Interviewer: The target is a peroxiredoxin from Nitrospirota.

Target sequence: MHYPYSSRNWRPPVKKIAVIITRGGWNNLLQACEWIALAAASGMEVRGYFRDEAAGRMTKAKIKELTMSSDYRGREAFVRDLLKKENKADLSKLMQTAKETGNVKFSVCKDSLKYFDLRVDELIPELDEVQNAEAFWKEAILPADQVLTF

Starting binder sequence: NEEVEKLFAKLLDMIERGVDLSEFVDGVYEAVAVMETEEDRERLRRIAREFRRERERREYRRRRRFRRRRRR

Co-folded model of the target and the binder:
Amino acid sequence: MHYPYSSRNWRPPVKKIAVIITRGGWNNLLQACEWIALAAASGMEVRGYFRDEAAGRMTKAKIKELTMSSDYRGREAFVRDLLKKENKADLSKLMQTAKETGNVKFSVCKDSLKYFDLRVDELIPELDEVQNAEAFWKEAILPADQVLTF
Amino acid sequence: NEEVEKLFAKLLDMIERGVDLSEFVDGVYEAVAVMETEEDRERLRRIAREFRRERERREYRRRRRFRRRRRR
Repeated sequence: MHYPYSSRNWRPPVKKIAVIITRGGWNNLLQACEWIALAAASGMEVRGYFRDEAAGRMTKAKIKELTMSSDYRGREAFVRDLLKKENKADLSKLMQTAKETGNVKFSVCKDSLKYFDLRVDELIPELDEVQNAEAFWKEAILPADQVLTF
Repeated sequence: NEEVEKLFAKLLDMIERGVDLSEFVDGVYEAVAVMETEEDRERLRRIAREFRRERERREYRRRRRFRRRRRR
């Protein structure tokens, strides 16, 4: 008896995606996290890397700030309420969701921590590693099938 | 707890219905918002693995049906 799902060895290839996140606006971070969660849910291996402005947001003190771009002027309260109802108002929870959904690791740029005078103990626990750019390049970018930037 | 159990049941139903990535991920957001224990997190990860496995099975069935049509 043969049927296609008794072929135990067939699997789709695992795709790898590297995601570089530089801008620190809340709306940009939301976009990055949502695309990462979708990639994870689809079965991709995802490595996210926070640099510059985005790295500066990765602290317990700043991660919940809902700073929105000027295009949201006059809509801030409405959008804030909607994000809370959809369970998307807490960026650390968005990162946790991505990690629970699939194979996701997050790192933060070592040089960026110096620019913002940040200590490792101030960082959110969802970050897996402090990593310099050359290490991320060699370990995540070069082997990636896709690279996204935010 | 009863709230977490309802959300996990909803996710399992989503797997059976073959919902898209966005709908499933929205359900995971709901679960993450209320779960409190490592046991809950481990169970959620198992549910997410089953979602991915079911998508792979559906994709395989689709490709098999496509190849049979082209061979005729």

All structures and changes in binding here are computational predictions, and none is confirmed by measurement.

In the first round, is the binder mutation L21P expected to weaken binding?

Designer: No, comparable binding is expected, so the starting design remains the parent sequence. Leu21, in the binder's second helix, rests against target Ala41 and Ser42, while proline meets Leu38 and Ala41. Its nonpolar ring seems an adequate substitute, although binder Asp26 loses its salt bridge to target Lys88.

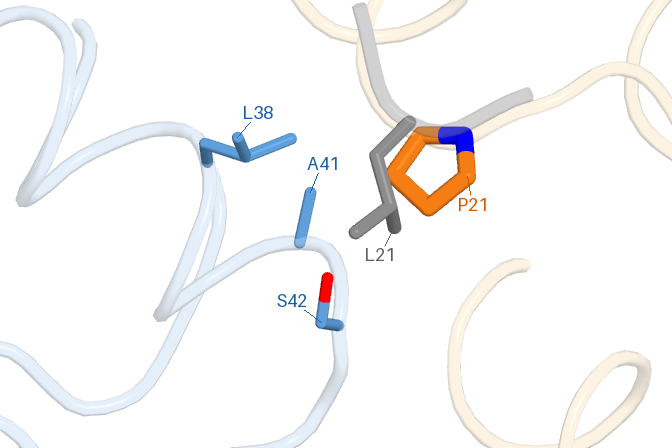
L21P is shown with the old side chain in gray, the new one in orange, and target Leu38, Ala41 and Ser42 in blue. Each close-up shows one of several predicted models, with close polar atoms joined by dashes; the text goes by what most predictions agree on, which may be fewer bonds.

Interviewer: I'm curious whether R55Y is predicted to leave the target bound more firmly.

Designer: Yes, more firmly in the prediction, and this becomes the parent sequence. Arg55, in the binder's third helix, has no steady partner, whereas tyrosine lies against target Ser42, plausibly covering more surface with its broad ring. Elsewhere, binder Arg52 gains target Gly102, binder Val32 trades target Thr97 for Glu100, and binder Asp26 and Tyr29 lose their contacts with target Lys88.

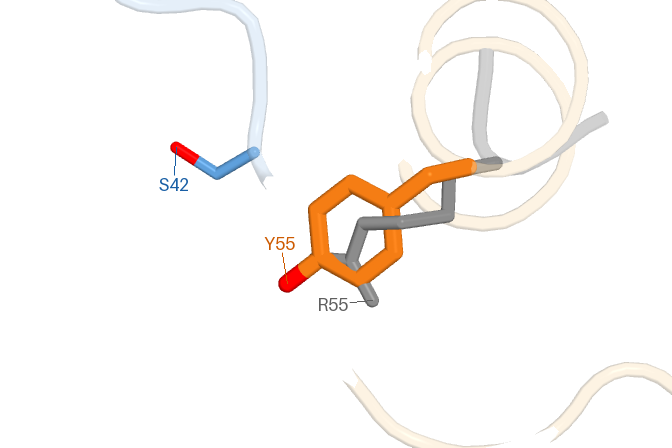
R55Y is shown beside target Ser42.

Interviewer: Can you determine whether computed binding rises after S22A?

Designer: It is predicted to fall sharply, so Ser22 stays. This second-helix serine only grazes target Leu38, and alanine only grazes target Glu34 and Lys88. Binder Glu56 also loses target Pro12, but such small changes don't explain so large a drop.

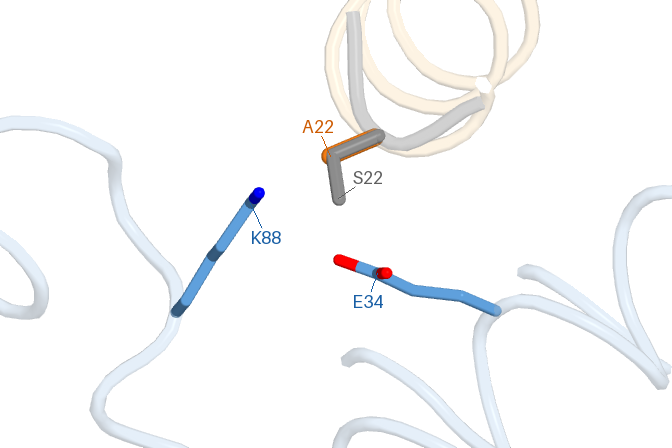
S22A is shown with target Glu34 and Lys88, with the old binder laid onto the new pose.

Interviewer: Is the R64G variant expected to bind less well than the parent sequence?

Designer: No, similar binding is expected, and the mutation is not kept. Neither arginine nor glycine makes a lasting target contact from this part of the third helix. Binder Glu56 again lets go of target Pro12, here at no apparent cost.

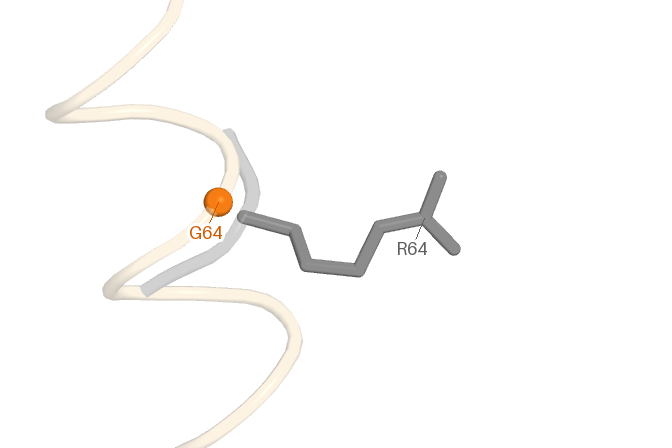
R64G is shown with no target residue close enough to draw.

Interviewer: Are Y29R and R67G together predicted to hold the target more firmly?

Designer: No, far less firmly by prediction, and both are dropped. Binder Tyr29, in the second helix, hydrogen-bonds to the backbone of target Asn87 and sits against Asn87, Lys93, Leu94 and Thr97. Binder Arg67, in the third, has no stable contact. The variant cannot be placed reliably on the target, and neither mutation can be blamed alone.

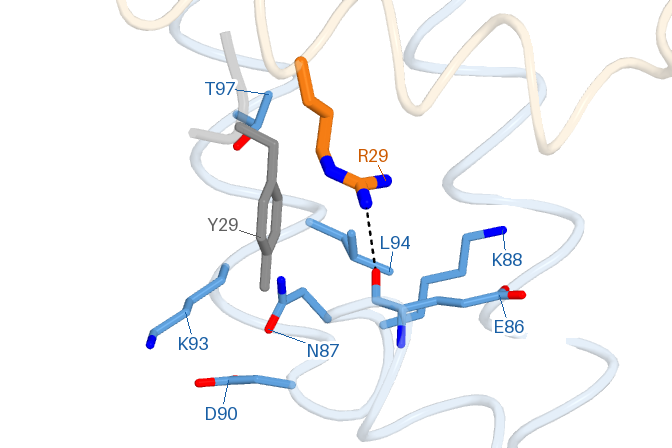
Y29R is shown with target Glu86, Asn87, Lys88, Asp90, Lys93, Leu94 and Thr97.

Interviewer: Does predicted binding rise after R41Y with R52Y?

Designer: No, computed binding falls steeply, so the parent sequence stands. In the binder's third helix, Arg41 brushes target Gln96 and Glu100, while Arg52 contacts target Ala41, Gly43 and Gly102 and hydrogen-bonds to the Thr101 backbone. The variant sits differently, with Tyr41 bonding to the backbone of target Glu100 and Tyr52 finding no steady partner. Losing the Arg52 contacts may matter, but this round doesn't isolate that.

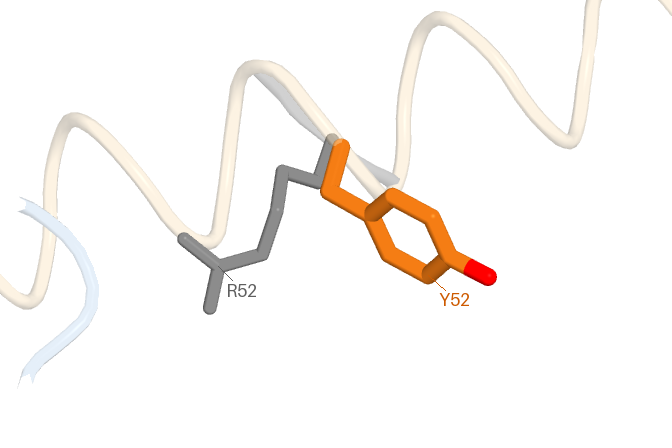
R52Y is shown with the old binder laid onto the new pose and no target residue near enough to draw.

Interviewer: Is weaker binding predicted for D13E?

Designer: No, about the same is predicted, and Asp13 stays. The mutation preserves the negative charge at a first-helix position where neither side chain engages the target. Binder Arg41 gains a salt bridge to target Glu100, without evident benefit.

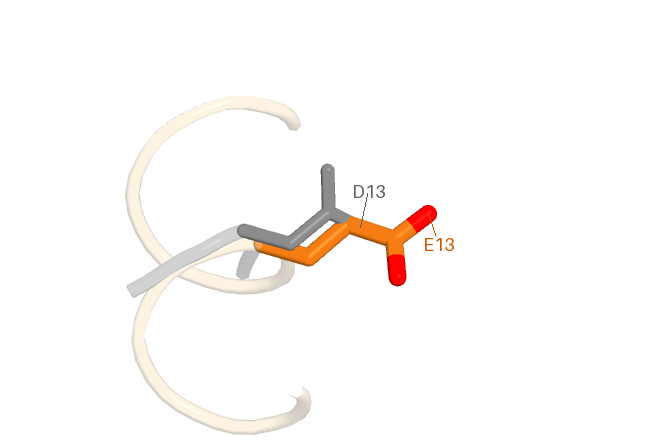
D13E is shown with no target residue in drawing range.

Interviewer: I'd like your insight on whether R45Q gives a firmer predicted hold.

Designer: The modelled hold is much weaker, so Arg45 is retained. From the third helix, it forms a salt bridge with target Glu100. Glutamine instead meets target Ser42 and Gly43 in a different binding arrangement. A neutral amide cannot replace the charge pairing, which suggests that the bridge helps position the binder.

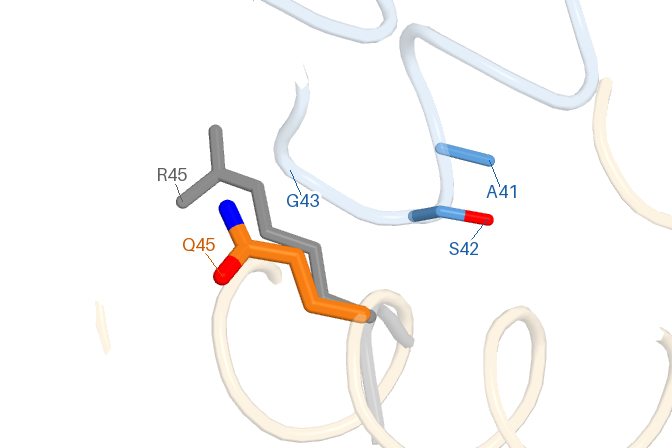
R45Q is shown with target Ala41, Ser42 and Gly43, with the old binder laid onto the new pose.

Interviewer: Tell me whether modelled binding rises after R41I.

Designer: No, it is predicted to fall a long way, and the mutation is discarded. Binder Arg41 only skims target Gln96 and Glu100, yet with isoleucine no dependable bound arrangement emerges. A flexible, positive side chain may suit the surroundings of that glutamate better than a branched, nonpolar one, though the light contacts hardly account for the size of the loss.

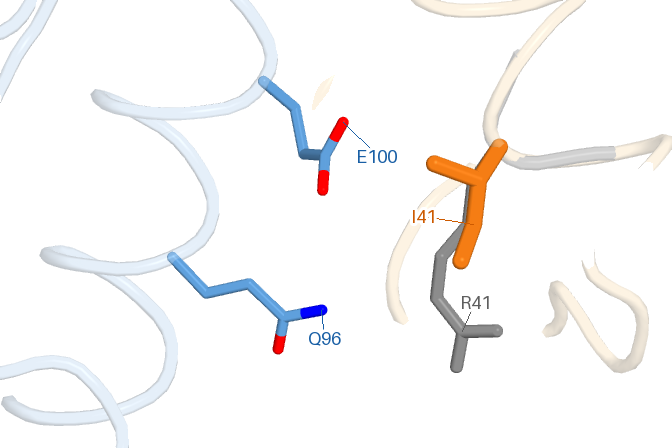
R41I is shown with target Gln96 and Glu100, with the variant laid onto the earlier design's pose.

Interviewer: Would R52A with E56Q be expected to bind less well?

Designer: Yes, weaker binding is predicted, and neither is kept. Binder Arg52 loses its backbone hydrogen bond to target Thr101 and its contacts with Ala41, Gly43 and Gly102. One helical turn along, binder Glu56 loses target Pro12. Neither replacement finds a steady partner, and the binder shifts. Alanine is probably too short to do arginine's job, though the two effects aren't separated.

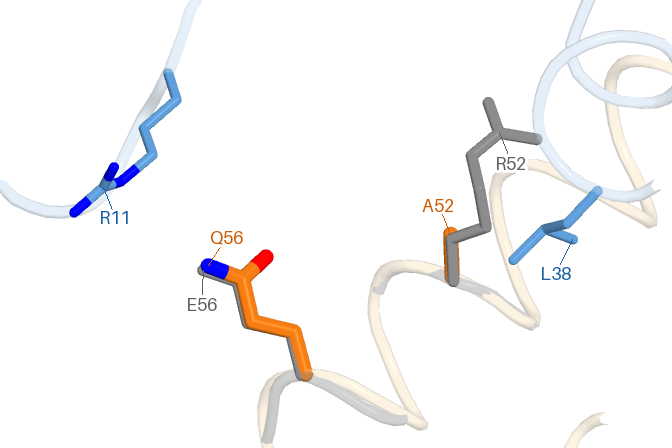
R52A and E56Q are shown with target Arg11 and Leu38, with the old binder laid onto the new pose.

Interviewer: I'm curious whether L21A with V28I is predicted to bind more firmly than the parent sequence.

Designer: No, less firmly in the prediction, so both are set aside. Binder Leu21 sits against target Ala41 and Ser42, whereas alanine scarcely reaches them or Leu38. In the same helix, Ile28 keeps valine's contact with target Thr97. Target Glu100 gains packing from binder Arg45 but loses binder Met35. Either thinner packing at 21 or extra bulk at 28 could be responsible.

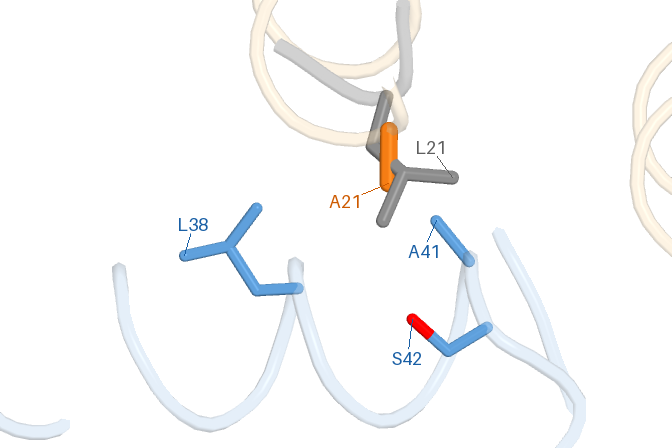
L21A is shown with target Leu38, Ala41 and Ser42.

Interviewer: Does computed binding rise when L21P and Y29R come together?

Designer: Yes, predicted binding rises, and both join R55Y in the parent sequence. Pro21 keeps leucine's contacts with target Ala41 and Ser42. Arg29 hydrogen-bonds to the target backbone at Glu86, where tyrosine used Asn87, and lies along Asn87, Lys88 and Leu94, despite the lysine's like charge. Binder Val32 returns from target Glu100 to Thr97 and binder Ala33 gains target Asn87, while binder Arg52 and Glu56 lose target Ala41 and Pro12, respectively. Arginine's reach may suit this target loop, but the gain belongs to the pair.

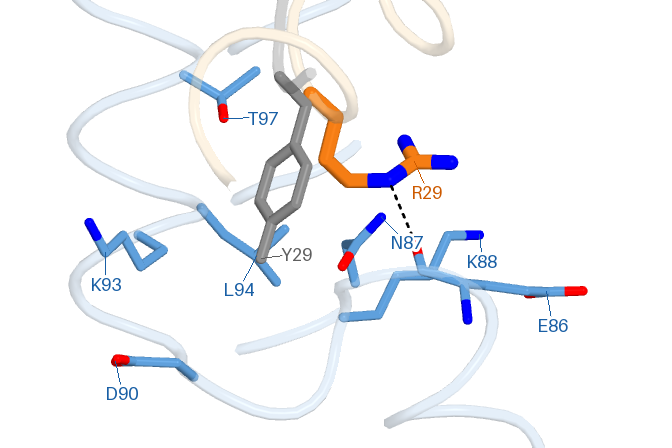
Y29R is shown among target Glu86, Asn87, Lys88, Asp90, Lys93, Leu94 and Thr97.

Interviewer: Would poorer binding be expected from L44H with R67Q?

Designer: Yes, far poorer binding is expected, and both are rejected. In the parent sequence's third helix, Leu44 rests against target Glu100, and Arg67 now contacts and hydrogen-bonds to target Tyr3. The variant has no reliable placement. Polar histidine may pack less well than leucine, or shorter glutamine may miss the tyrosine, but this round can't tell which.

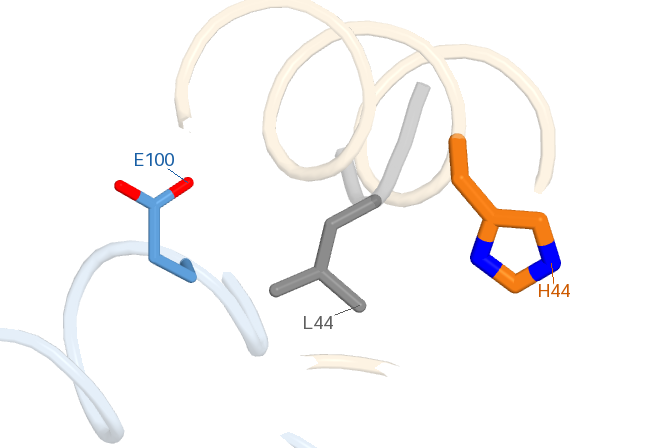
L44H is shown with target Glu100, with the variant laid onto the earlier design's pose.

Interviewer: On this parent sequence, is S22A predicted to leave the target more firmly bound?

Designer: No, about as firmly by prediction, so serine stays. Both side chains just brush target Leu38. The same mutation is very costly in the third round, so its effect appears to depend on the surrounding sequence.

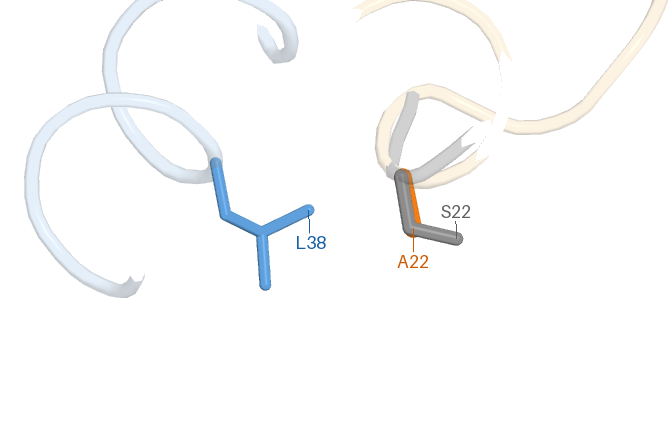
S22A is shown beside target Leu38.

Interviewer: Can you determine whether predicted binding rises after Y60R?

Designer: Computed binding stays flat, and the parent sequence is unchanged. Binder Tyr60, in the third helix, has no persistent contact here, and arginine only grazes target Trp10 and Pro12, probably too lightly to matter.

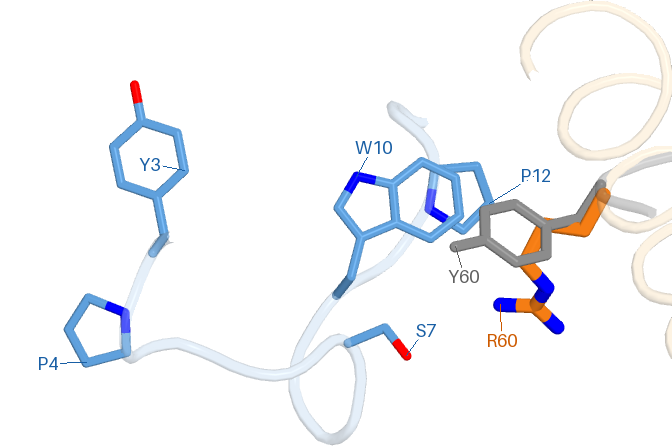
Y60R is shown with target Tyr3, Pro4, Ser7, Trp10 and Pro12.

Interviewer: Is R53E with E56A expected to weaken binding?

Designer: No, comparable binding is expected, and neither is carried forward. In the binder's third helix, Arg53 and Glu56 have no steady target partners. Glu53 finds none either, Ala56 skims target Pro12, and binder Arg52 regains target Ala41. These charge changes seem tolerated because they lie outside the main contact surface.

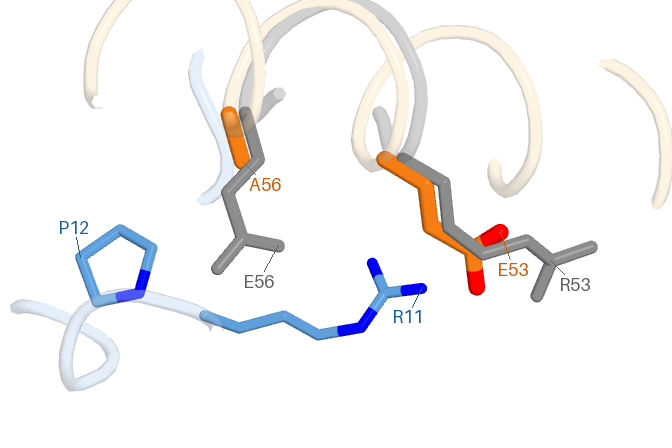
E56A and R53E are shown with target Arg11 and Pro12.

Interviewer: I wonder whether F66L gives a firmer modelled hold.

Designer: No, the predicted hold is far weaker, so Phe66 stays. This third-helix residue has no lasting target contact, yet the leucine variant cannot be positioned with confidence. The contacts don't explain this result.

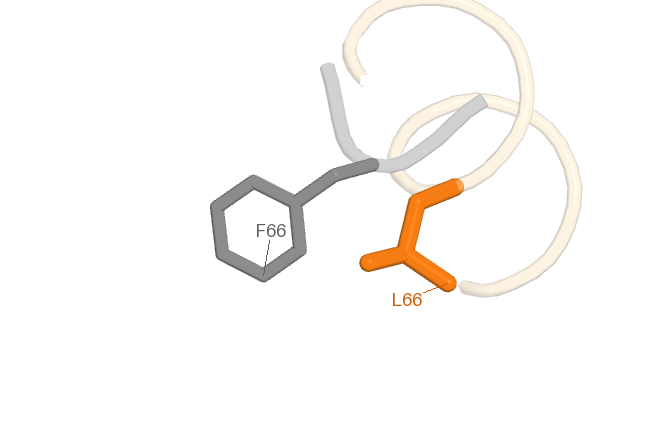
F66L is shown with the variant laid onto the earlier design's pose and no target residue close enough to draw.

Interviewer: Does computed binding rise with S22A and Y60R combined?

Designer: No, it stays level in the prediction, and the pair is not adopted. Binder Ala22 grazes target Leu38 as serine does, and neither tyrosine nor arginine at binder position 60 has a steady partner. That agrees with their separate results on this parent sequence.

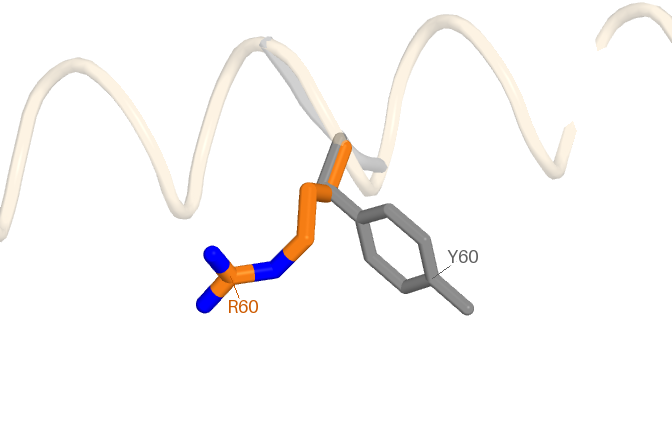
Y60R is shown with the old binder laid onto the new pose and no target residue in drawing range.

Interviewer: Is the R29Q variant predicted to bind less well than the parent sequence?

Designer: Yes, weaker binding is predicted, so Arg29 remains. Glutamine preserves the hydrogen bond to the backbone of target Glu86 and the contact with Leu94, but loses Asn87 and Lys88. Binder Glu56 regains target Pro12 without making up the difference. The hydrogen bond alone seems insufficient, and arginine's longer side chain probably helps by lying along the loop.

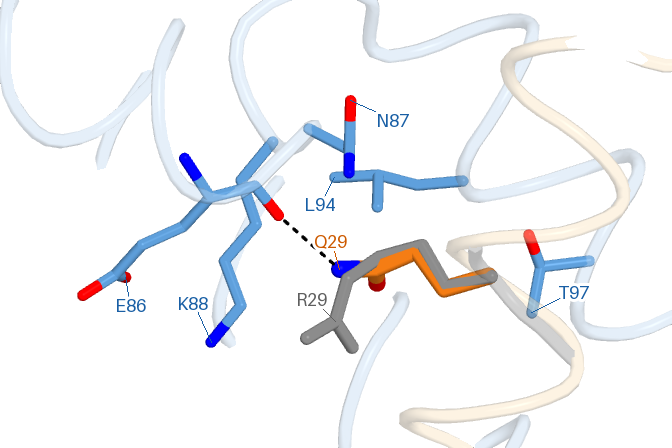
R29Q is shown with target Glu86, Asn87, Lys88, Leu94 and Thr97.

Interviewer: Which design comes out best overall?

Designer: The one carrying L21P, Y29R and R55Y. It is predicted to bind far better than the starting design, with a confidently modelled interface.

Its sequence is: NEEVEKLFAKLLDMIERGVDPSEFVDGVREAVAVMETEEDRERLRRIAREFRREYERREYRRRRRFRRRRRR

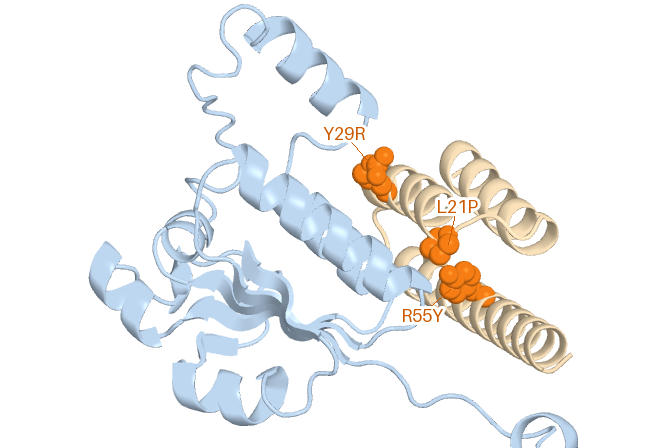
The whole final complex is shown with the target in pale blue, the binder in pale orange, and the side chains that differ from the start as orange spheres.

Interviewer: What does this target want from a binder?

Designer: The predictions favor an interface carried by the second and third helices, with long, positive side chains at key points. Binder Arg45 pairs with target Glu100, binder Arg52 reaches the backbone of target Thr101, and binder Arg29, in company with Pro21, follows the target loop from Glu86 to Lys88. Single mutations support arginine at 29 and 45, while the evidence at 52 comes only from pairs.

Around these, they favor nonpolar and aromatic packing. Binder Pro21, Phe51 and Tyr55 cover the patch at target Ala41 and Ser42. Binder Val25 meets target Ala37, binder Val28 and Val32 meet target Thr97, and binder Met35, Leu44 and Ala48 cover target Glu100 and Thr101.

They argue against glutamine at binder position 29 or 45, isoleucine at 41 and leucine at 66, even though the last two positions make little or no contact. Paired mutations also suggest caution about shrinking binder position 21 to alanine, enlarging Val28, or replacing Leu44, Arg52 or Arg67. Binder positions 13, 53, 56, 60 and 64 can accept some change, but with no predicted gain in binding.